A nanobody against a TIGR04540 family protein

The target was a small protein of the TIGR04540 family from Bacillota, possibly one domain of a longer chain.

Target sequence: MLILEIKLFYKTQRELATVINGVVDGYWANLITEEDMISKVSSIYTNNPMKIWKENEFTTILKQQCGKRRLEVIEKVLHMNGMINDINCFEVKAGS

The site was mostly helical. It included the target's acidic D25, a nonpolar patch of W28, A29 and L31, and a stretch from Q64 to G67 leading to the basic R69 and R70. The binder was a nanobody of 112 residues, numbered sequentially along its chain rather than by an antibody scheme.

Starting sequence: EVQLVESGGGLVQAGGSLRLSCVASGITISGNFLAWYRQPPGNERDWVATIEDDFTSYADSVKGRFTVSRDNAKNTLYLQMNSLEPEDTATYYCWDLDHKIWGQGTLVTVSS

A model of the two together, with the target as the first chain:
């Protein structure tokens, strides 16, 4: 876990995006649990909200640095935890 | 049968370079979400780099020194490692998310 070190605050959005990418990719590779991924993403957001989510969307840097597939995971986590209320994927939430 | 086989590991002096290869058989890797991970001796497997199409991402510890790439004609994933440090010593694994398979690993040892 030394390489997936989570800081309290990140200096830049690019540094933050790199940590997010490692967390999501580790979850997909079954190297961290879903609970741990949710906890890490929630902590990163709580401590760095304006670097991640602004005006009901991800920041431009996160869109450029994380890619669509990873951002879908992040959005679901933030939405489930009540940290954002924007409805970006209405079809996913209706029938499940 | 589906396999990923890494090669190109070995002993290298600090500051040196190596290129790792991951050859896929039984599947086509074109368009897949592919990654390199590494496991230092006695430690957990850590993320290194990811490629999906032309979109690449890197761990902070390797950014600027390592480059992931893919040759679809050869069905091969590459990791170019420059400016190697003793902390880069690890067994390196390739990972295919789309097929959920790991390679067997190739050992890289960086001596001071």
């Amino acid at each position: 876990m030394l390489i997936l070190e989570i800081k309290l605050f990140y200096k830049t959005q690019r540094e933050l995006a790199t940590v997010i990418n490692g967390v999501v990719d580790g979850y997909w590779a079954n190297l961290i649990t879903e609970e741990d991924m949710i906890s890490k993403v929630s902590s990163i957001y709580t401590n760095n909200p304006m670097k991640i989510w602004k005006e009901n969307e991800f920041t431009t840097i996160l869109k450029q640095q994380c890619g669509k597939r990873r951002l879908e995971v992040i959005e679901k986590v933030l939405h489930m935890n009540g940290m954002i209320n924007d409805i970006n994927c209405f079809e996913v939430k209706a029938g499940s | 049968e589906v396999q990923l086989v890494e090669s190109g590991g070995g002993l290298v002096q600090a500051g040196g370079s190596l290129r790792l290869s991951c050859v896929a058989s039984g599947i086509t890797i074109s368009g897949n979400f592919l990654a390199w991970y590494r496991q230092p001796p006695g430690n957990e497997r850590d993320w290194v780099a990811t490629i999906e199409d032309d979109f690449t991402s890197y761990a902070d510890s390797v950014k600027g020194r390592f480059t992931v790439s893919r040759d679809n004609a050869k069905n091969t994933l590459y990791l170019q490692m420059n400016s190697l440090e003793p902390e880069d010593t690890a067994t390196y694994y390739c990972w295919d998310l789309d097929h959920k398979i790991w390679g067997q690993g190739t050992l890289v040892t960086v001596s001071s």

All structures and outcomes here came from a predictive model, and real binding may differ. Each candidate was made from the best design so far, called the parent, and compared with it.

The first candidate carried S57P in the binder's CDR2, where serine formed a hydrogen bond with the target's R70. It ranked lower than the parent, and the model could not place it reliably. Proline has no hydroxyl and constrains the backbone, either of which might have disturbed this contact.

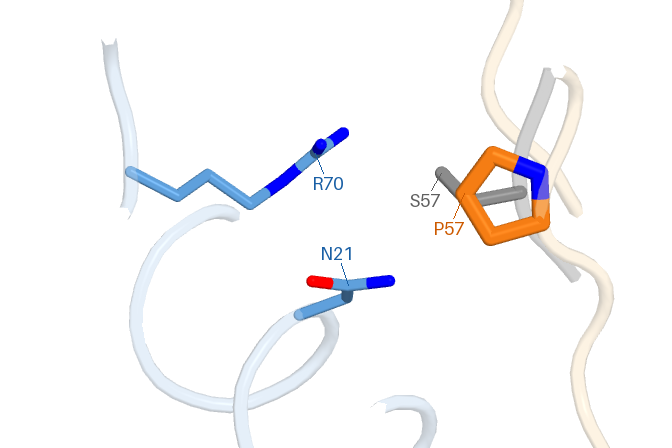
S57P near the target's N21 and R70, with the old side chain gray, the new one orange and target residues blue. Throughout, dashed lines are the polar contacts of just the one model drawn; some don't hold up in repeat predictions, and the text doesn't count them.

The next combined T50Y, F55S and S57V in CDR2. Binder T50 and S57 made hydrogen bonds to the target's D25 and R70 respectively, while F55 lay against target residues Q64 to G67. The combination was predicted to diminish binding. No dependable complex emerged, and the cost could not be divided among added bulk, a lost ring and a lost hydroxyl.

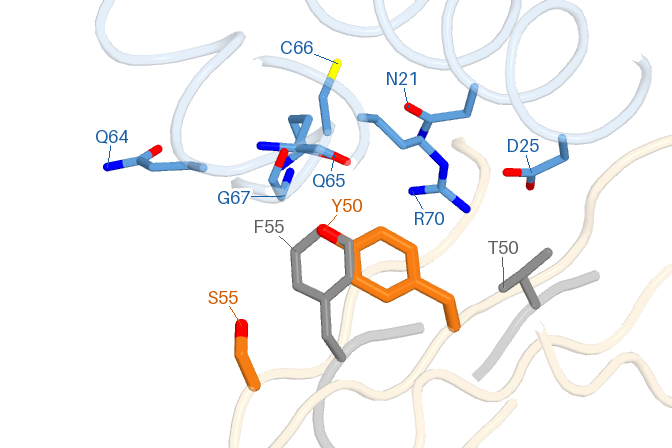
T50Y and F55S with the target's D25, Q64 to G67 and R70.

A59T changed a CDR2 alanine that only grazed the target's T18. This candidate ranked higher and became the parent. The threonine made equally little contact, so the interface offered no explanation for the gain.

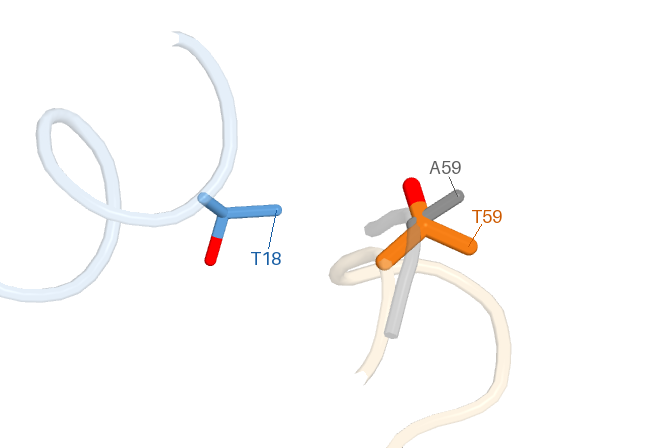
A59T beside the target's T18.

E52D and S57T in CDR2 then came together with L97R in CDR3. Binder E52 formed a salt bridge with the target's R69, S57 bonded to R70, and L97 rested on W28. The edits were predicted to boost binding, and all three were carried forward. D52 retained the salt bridge and T57 the hydrogen bond, and each now also lay against its arginine partner. R97 still covered target W28 but brought positive charge near R69, and a salt bridge from binder D98 to R69 disappeared. Closer packing around the arginines may have outweighed those costs, although no edit was tested alone.

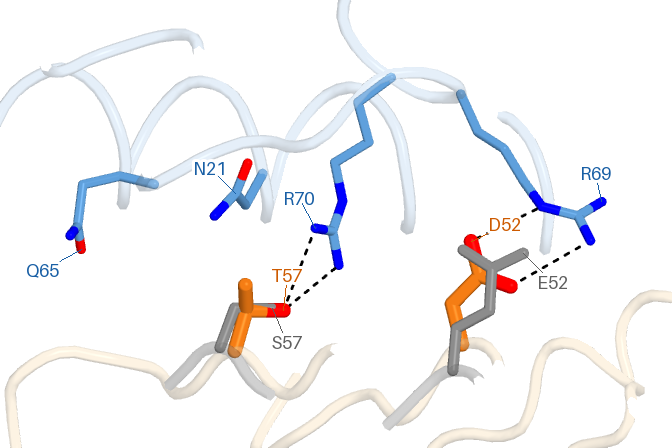
S57T and E52D with the target's N21, Q65, R69 and R70.

Another candidate introduced D52P, F55Y and T57K. In the parent, D52 paired with the target's R69, F55 touched Q64, C66 and G67, and T57 bonded to R70. It ranked far lower, and its position on the target was uncertain. Removing an acid and adding a lysine beside the target's arginines would plausibly have spoiled the charge match.

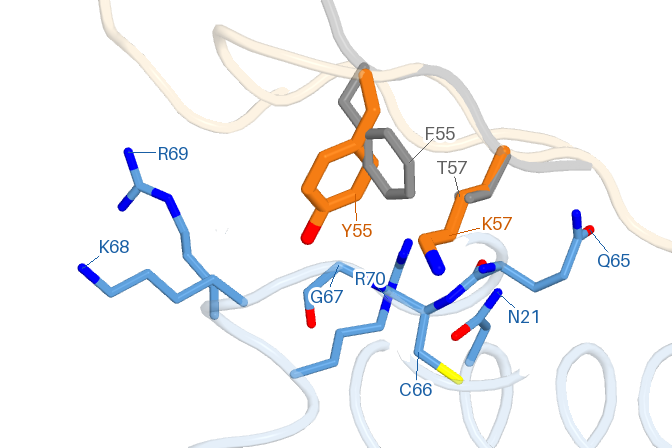
F55Y and T57K with the target's Q65 to R70.

F33D, R97W and K100L altered CDR1 and CDR3. Binder F33 now lay against the target's D25, W28 and R69, R97 touched W28, and K100 had no lasting partner. Predicted binding was greatly diminished, with no trustworthy pose to inspect. Aspartate at 33 would have replaced a ring with negative charge near target D25, though the other edits may also have contributed.

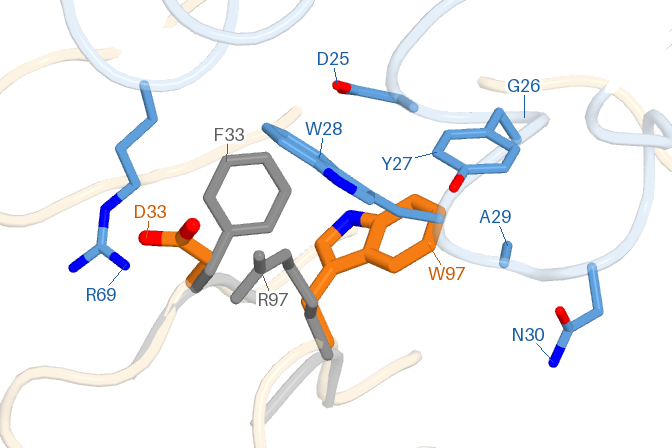
R97W and F33D with the target's D25, W28, A29 and R69.

D52P was then tested alone, replacing the binder's salt bridge partner for target R69. The candidate ranked far lower, and the model found no convincing placement. This edit was therefore sufficient for a loss like that of the earlier triple containing it, probably through the missing charge, a strained loop or both.

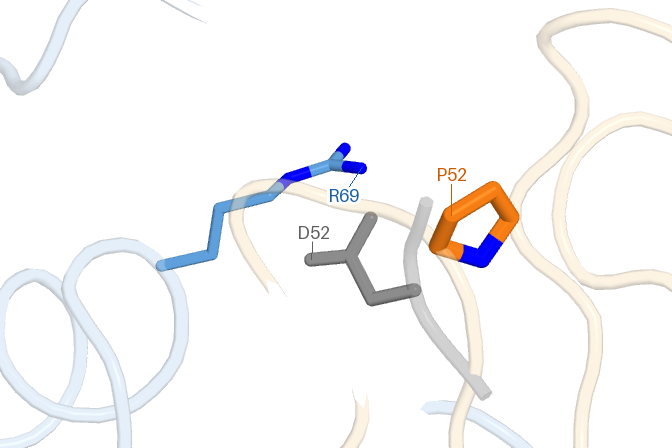
D52P beside the target's R69.

F33R, Y58P and T59S changed the binder's ring over target D25, W28 and R69, along with CDR2 residues that only brushed T18. The set was predicted to diminish binding sharply and gave no reliable complex. Arginine at 33 might have been repelled by target R69, or proline might have distorted the strand at 58.

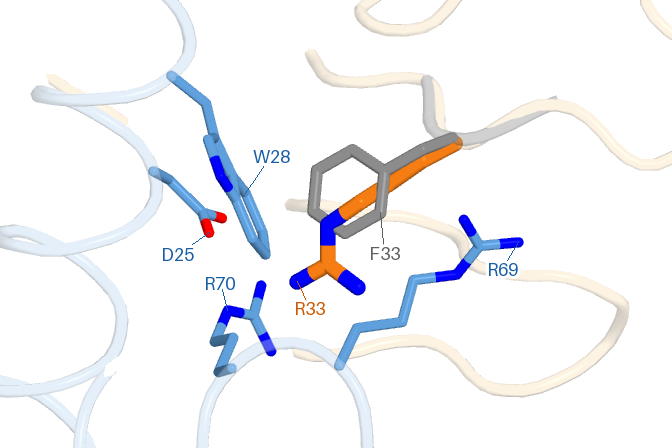
F33R with the target's D25, W28, R69 and R70.

D52Y and T59L replaced the acid facing target R69 and the threonine at the fringe of T18. Their candidate ranked far below the parent, with its docking unresolved. Tyrosine can stack against arginine but cannot balance its charge, which may have mattered more than the peripheral edit.

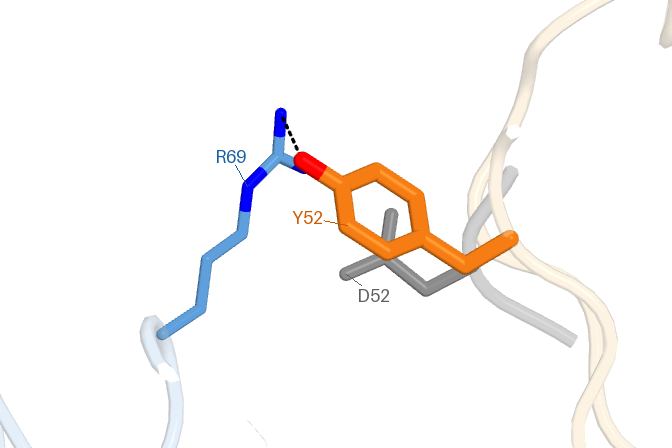
D52Y beside the target's R69.

G31S changed a CDR1 glycine that had no consistent contact with the target. The ranking was essentially unchanged, and the parent was retained. Serine found no partner either, as might be expected outside the interface.

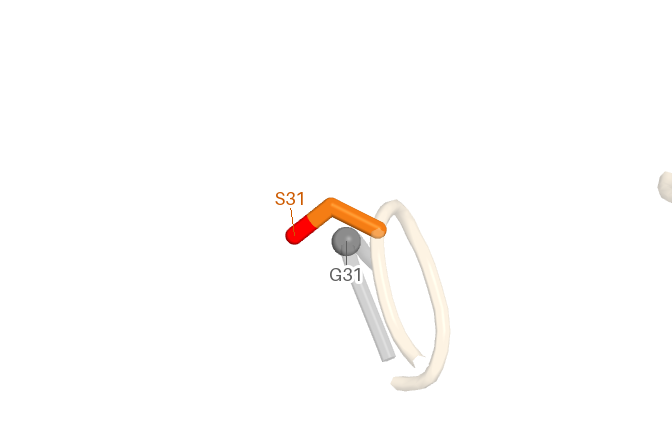
G31S, with no target residue close enough to be drawn.

F33L, D52F and R97G altered the binder's contacts around target W28 and R69: the ring touching both, the acid paired with R69 and the arginine lying on W28. Together they were predicted to diminish binding greatly. The pose was too uncertain to read, but lost charge pairing and reduced cover for W28 were both plausible causes.

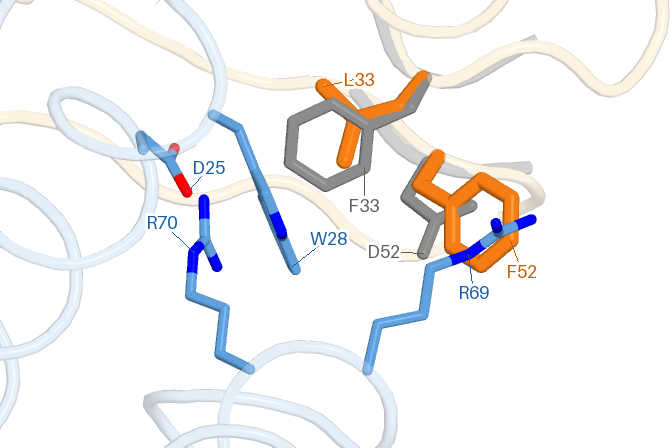
F33L and D52F with the target's D25, W28, R69 and R70.

F55W enlarged the binder's ring against target Q64, C66 and G67. It ranked far lower, and no credible arrangement was obtained. Since both residues are aromatic, the likely difficulty was shape, with the larger indole fitting this surface poorly.

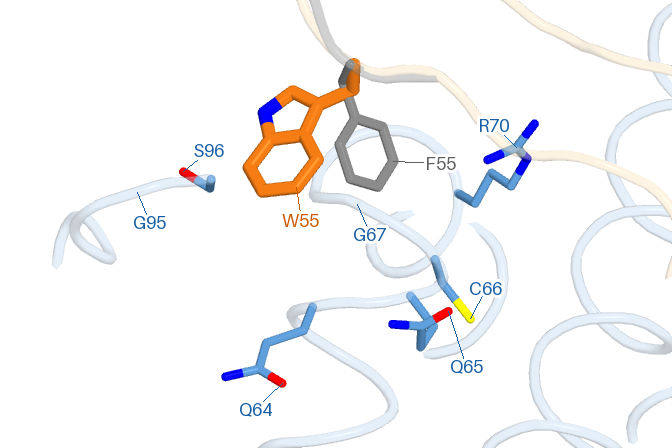
F55W with the target's Q64 to G67 and R70.

D52V exchanged the acid paired with target R69 for a nonpolar side chain of similar size. A large drop in binding was predicted, and the complex was poorly defined. Valine lacks proline's ring, so the shared loss of negative charge became the simplest explanation for both single edits.

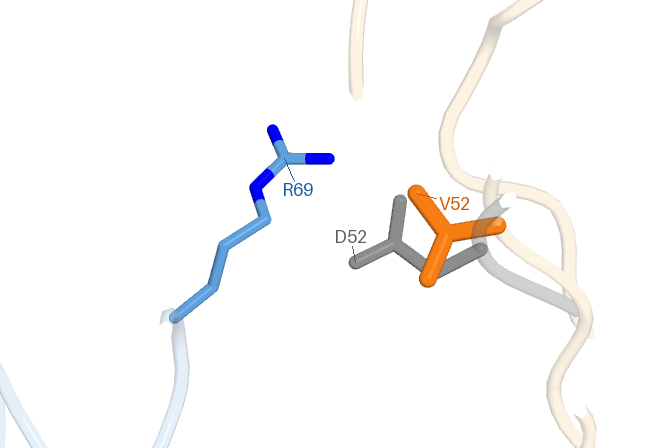
D52V beside the target's R69.

T50K replaced a binder threonine that by now formed hydrogen bonds with both D25 and R70 of the target. This candidate fell far below the parent in rank and had no well-defined pose. Lysine could in principle pair with D25, but it was probably too long for the space and too close to R70.

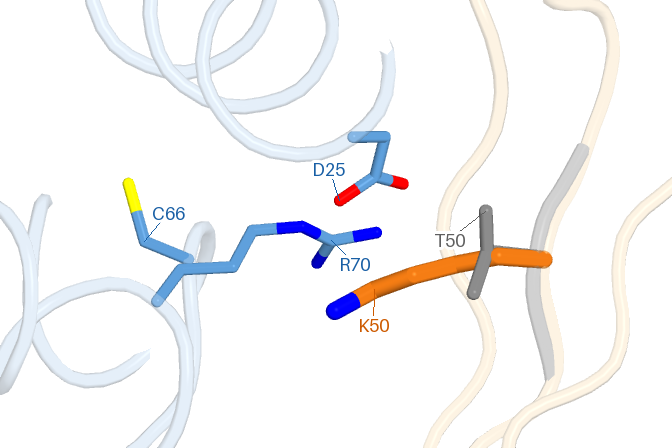
T50K with the target's D25, C66 and R70.

F33P, D52L and Y58F changed the ring over target D25, W28 and R69, the acid facing R69, and a tyrosine in marginal contact with T18. Binding was predicted to be much diminished, and the model settled on no placement. Losing the acid could have sufficed, leaving the effects of the other edits unknown.

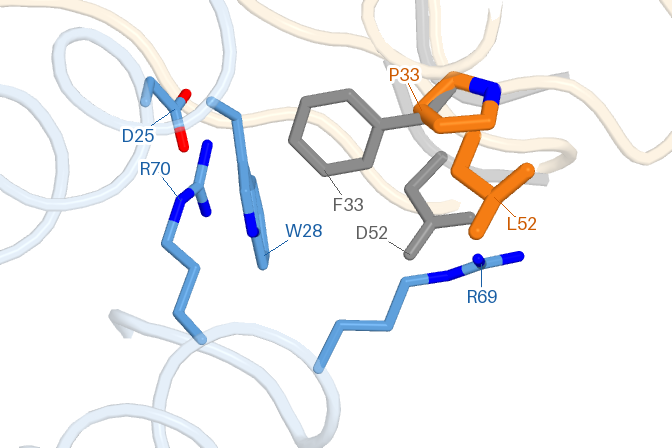
F33P and D52L with the target's D25, W28, R69 and R70.

F33Y and D98F changed that same CDR1 ring, still against target D25, W28 and R69, and a CDR3 aspartate that no longer had a steady partner. The candidate ranked far higher and became the parent. Y33 preserved the ring's contacts and added hydrogen bonds to target D25 and R70, whereas F98 made no persistent contact. The new hydroxyl was the likelier source of the gain, but an indirect contribution from F98 could not be excluded.

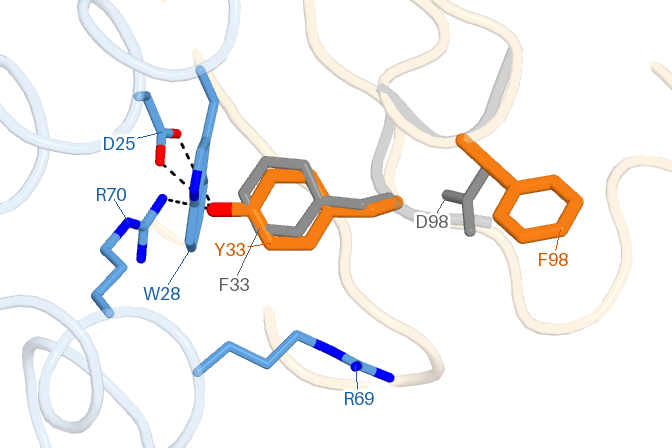
F33Y and D98F with the target's D25, W28, R69 and R70.

T50E placed an acid where the binder's threonine linked target D25 and R70. It was predicted to diminish binding severely, and no reliable pose remained. With lysine also disfavored, the inference was that a long side chain of either charge fitted poorly between opposite charges, where a compact hydroxyl could serve both.

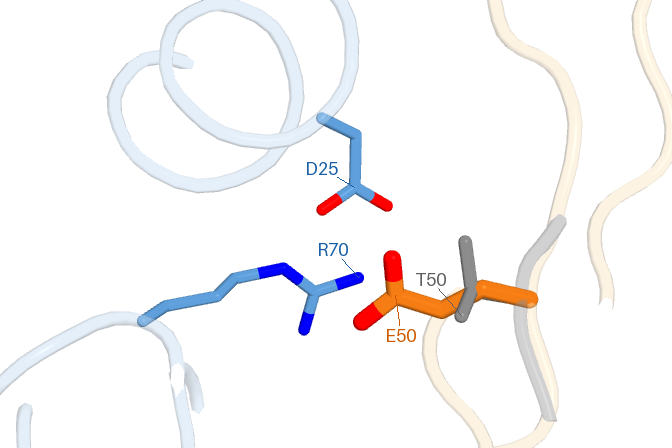
T50E with the target's D25 and R70.

The best design overall was the candidate that introduced F33Y and D98F, which also carried E52D, S57T, A59T and L97R. It ranked far higher than the starting nanobody, and its interface was predicted with confidence.

Final sequence: EVQLVESGGGLVQAGGSLRLSCVASGITISGNYLAWYRQPPGNERDWVATIDDDFTTYTDSVKGRFTVSRDNAKNTLYLQMNSLEPEDTATYYCWDRFHKIWGQGTLVTVSS

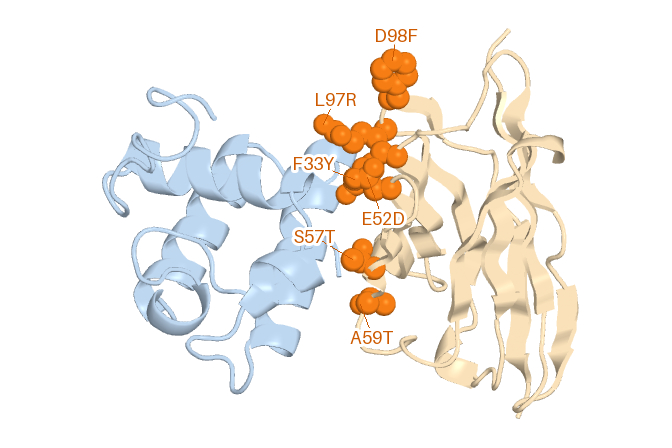
The final complex, with the target pale blue, the binder pale orange and side chains differing from the start as orange spheres.

The predictions favored a binder that met the target's D25 and R70 with neutral hydroxyl groups: tyrosine at 33 and a compact threonine at 50 reaching both, and threonine at 57 reaching R70. They favored an acid at binder position 52 against target R69, and phenylalanine at 55 against Q64, C66 and G67. Binder Y33 and R97 covered target W28. Around this center, binder Y37, R45, W95 and W102 covered the target's A29 and L31 patch, W47 met N21, G22 and D25, and D60 and K63 bonded to T18, although these positions were never varied.

The changes to avoid, according to the model, were loss of the acid at 52, long charged residues at 50, tryptophan at 55 and proline at 57. Nonaromatic residues at 33 also fared poorly, though only in combinations. At the center of this site, the predictions favored modest changes that preserved an existing contact and added to it.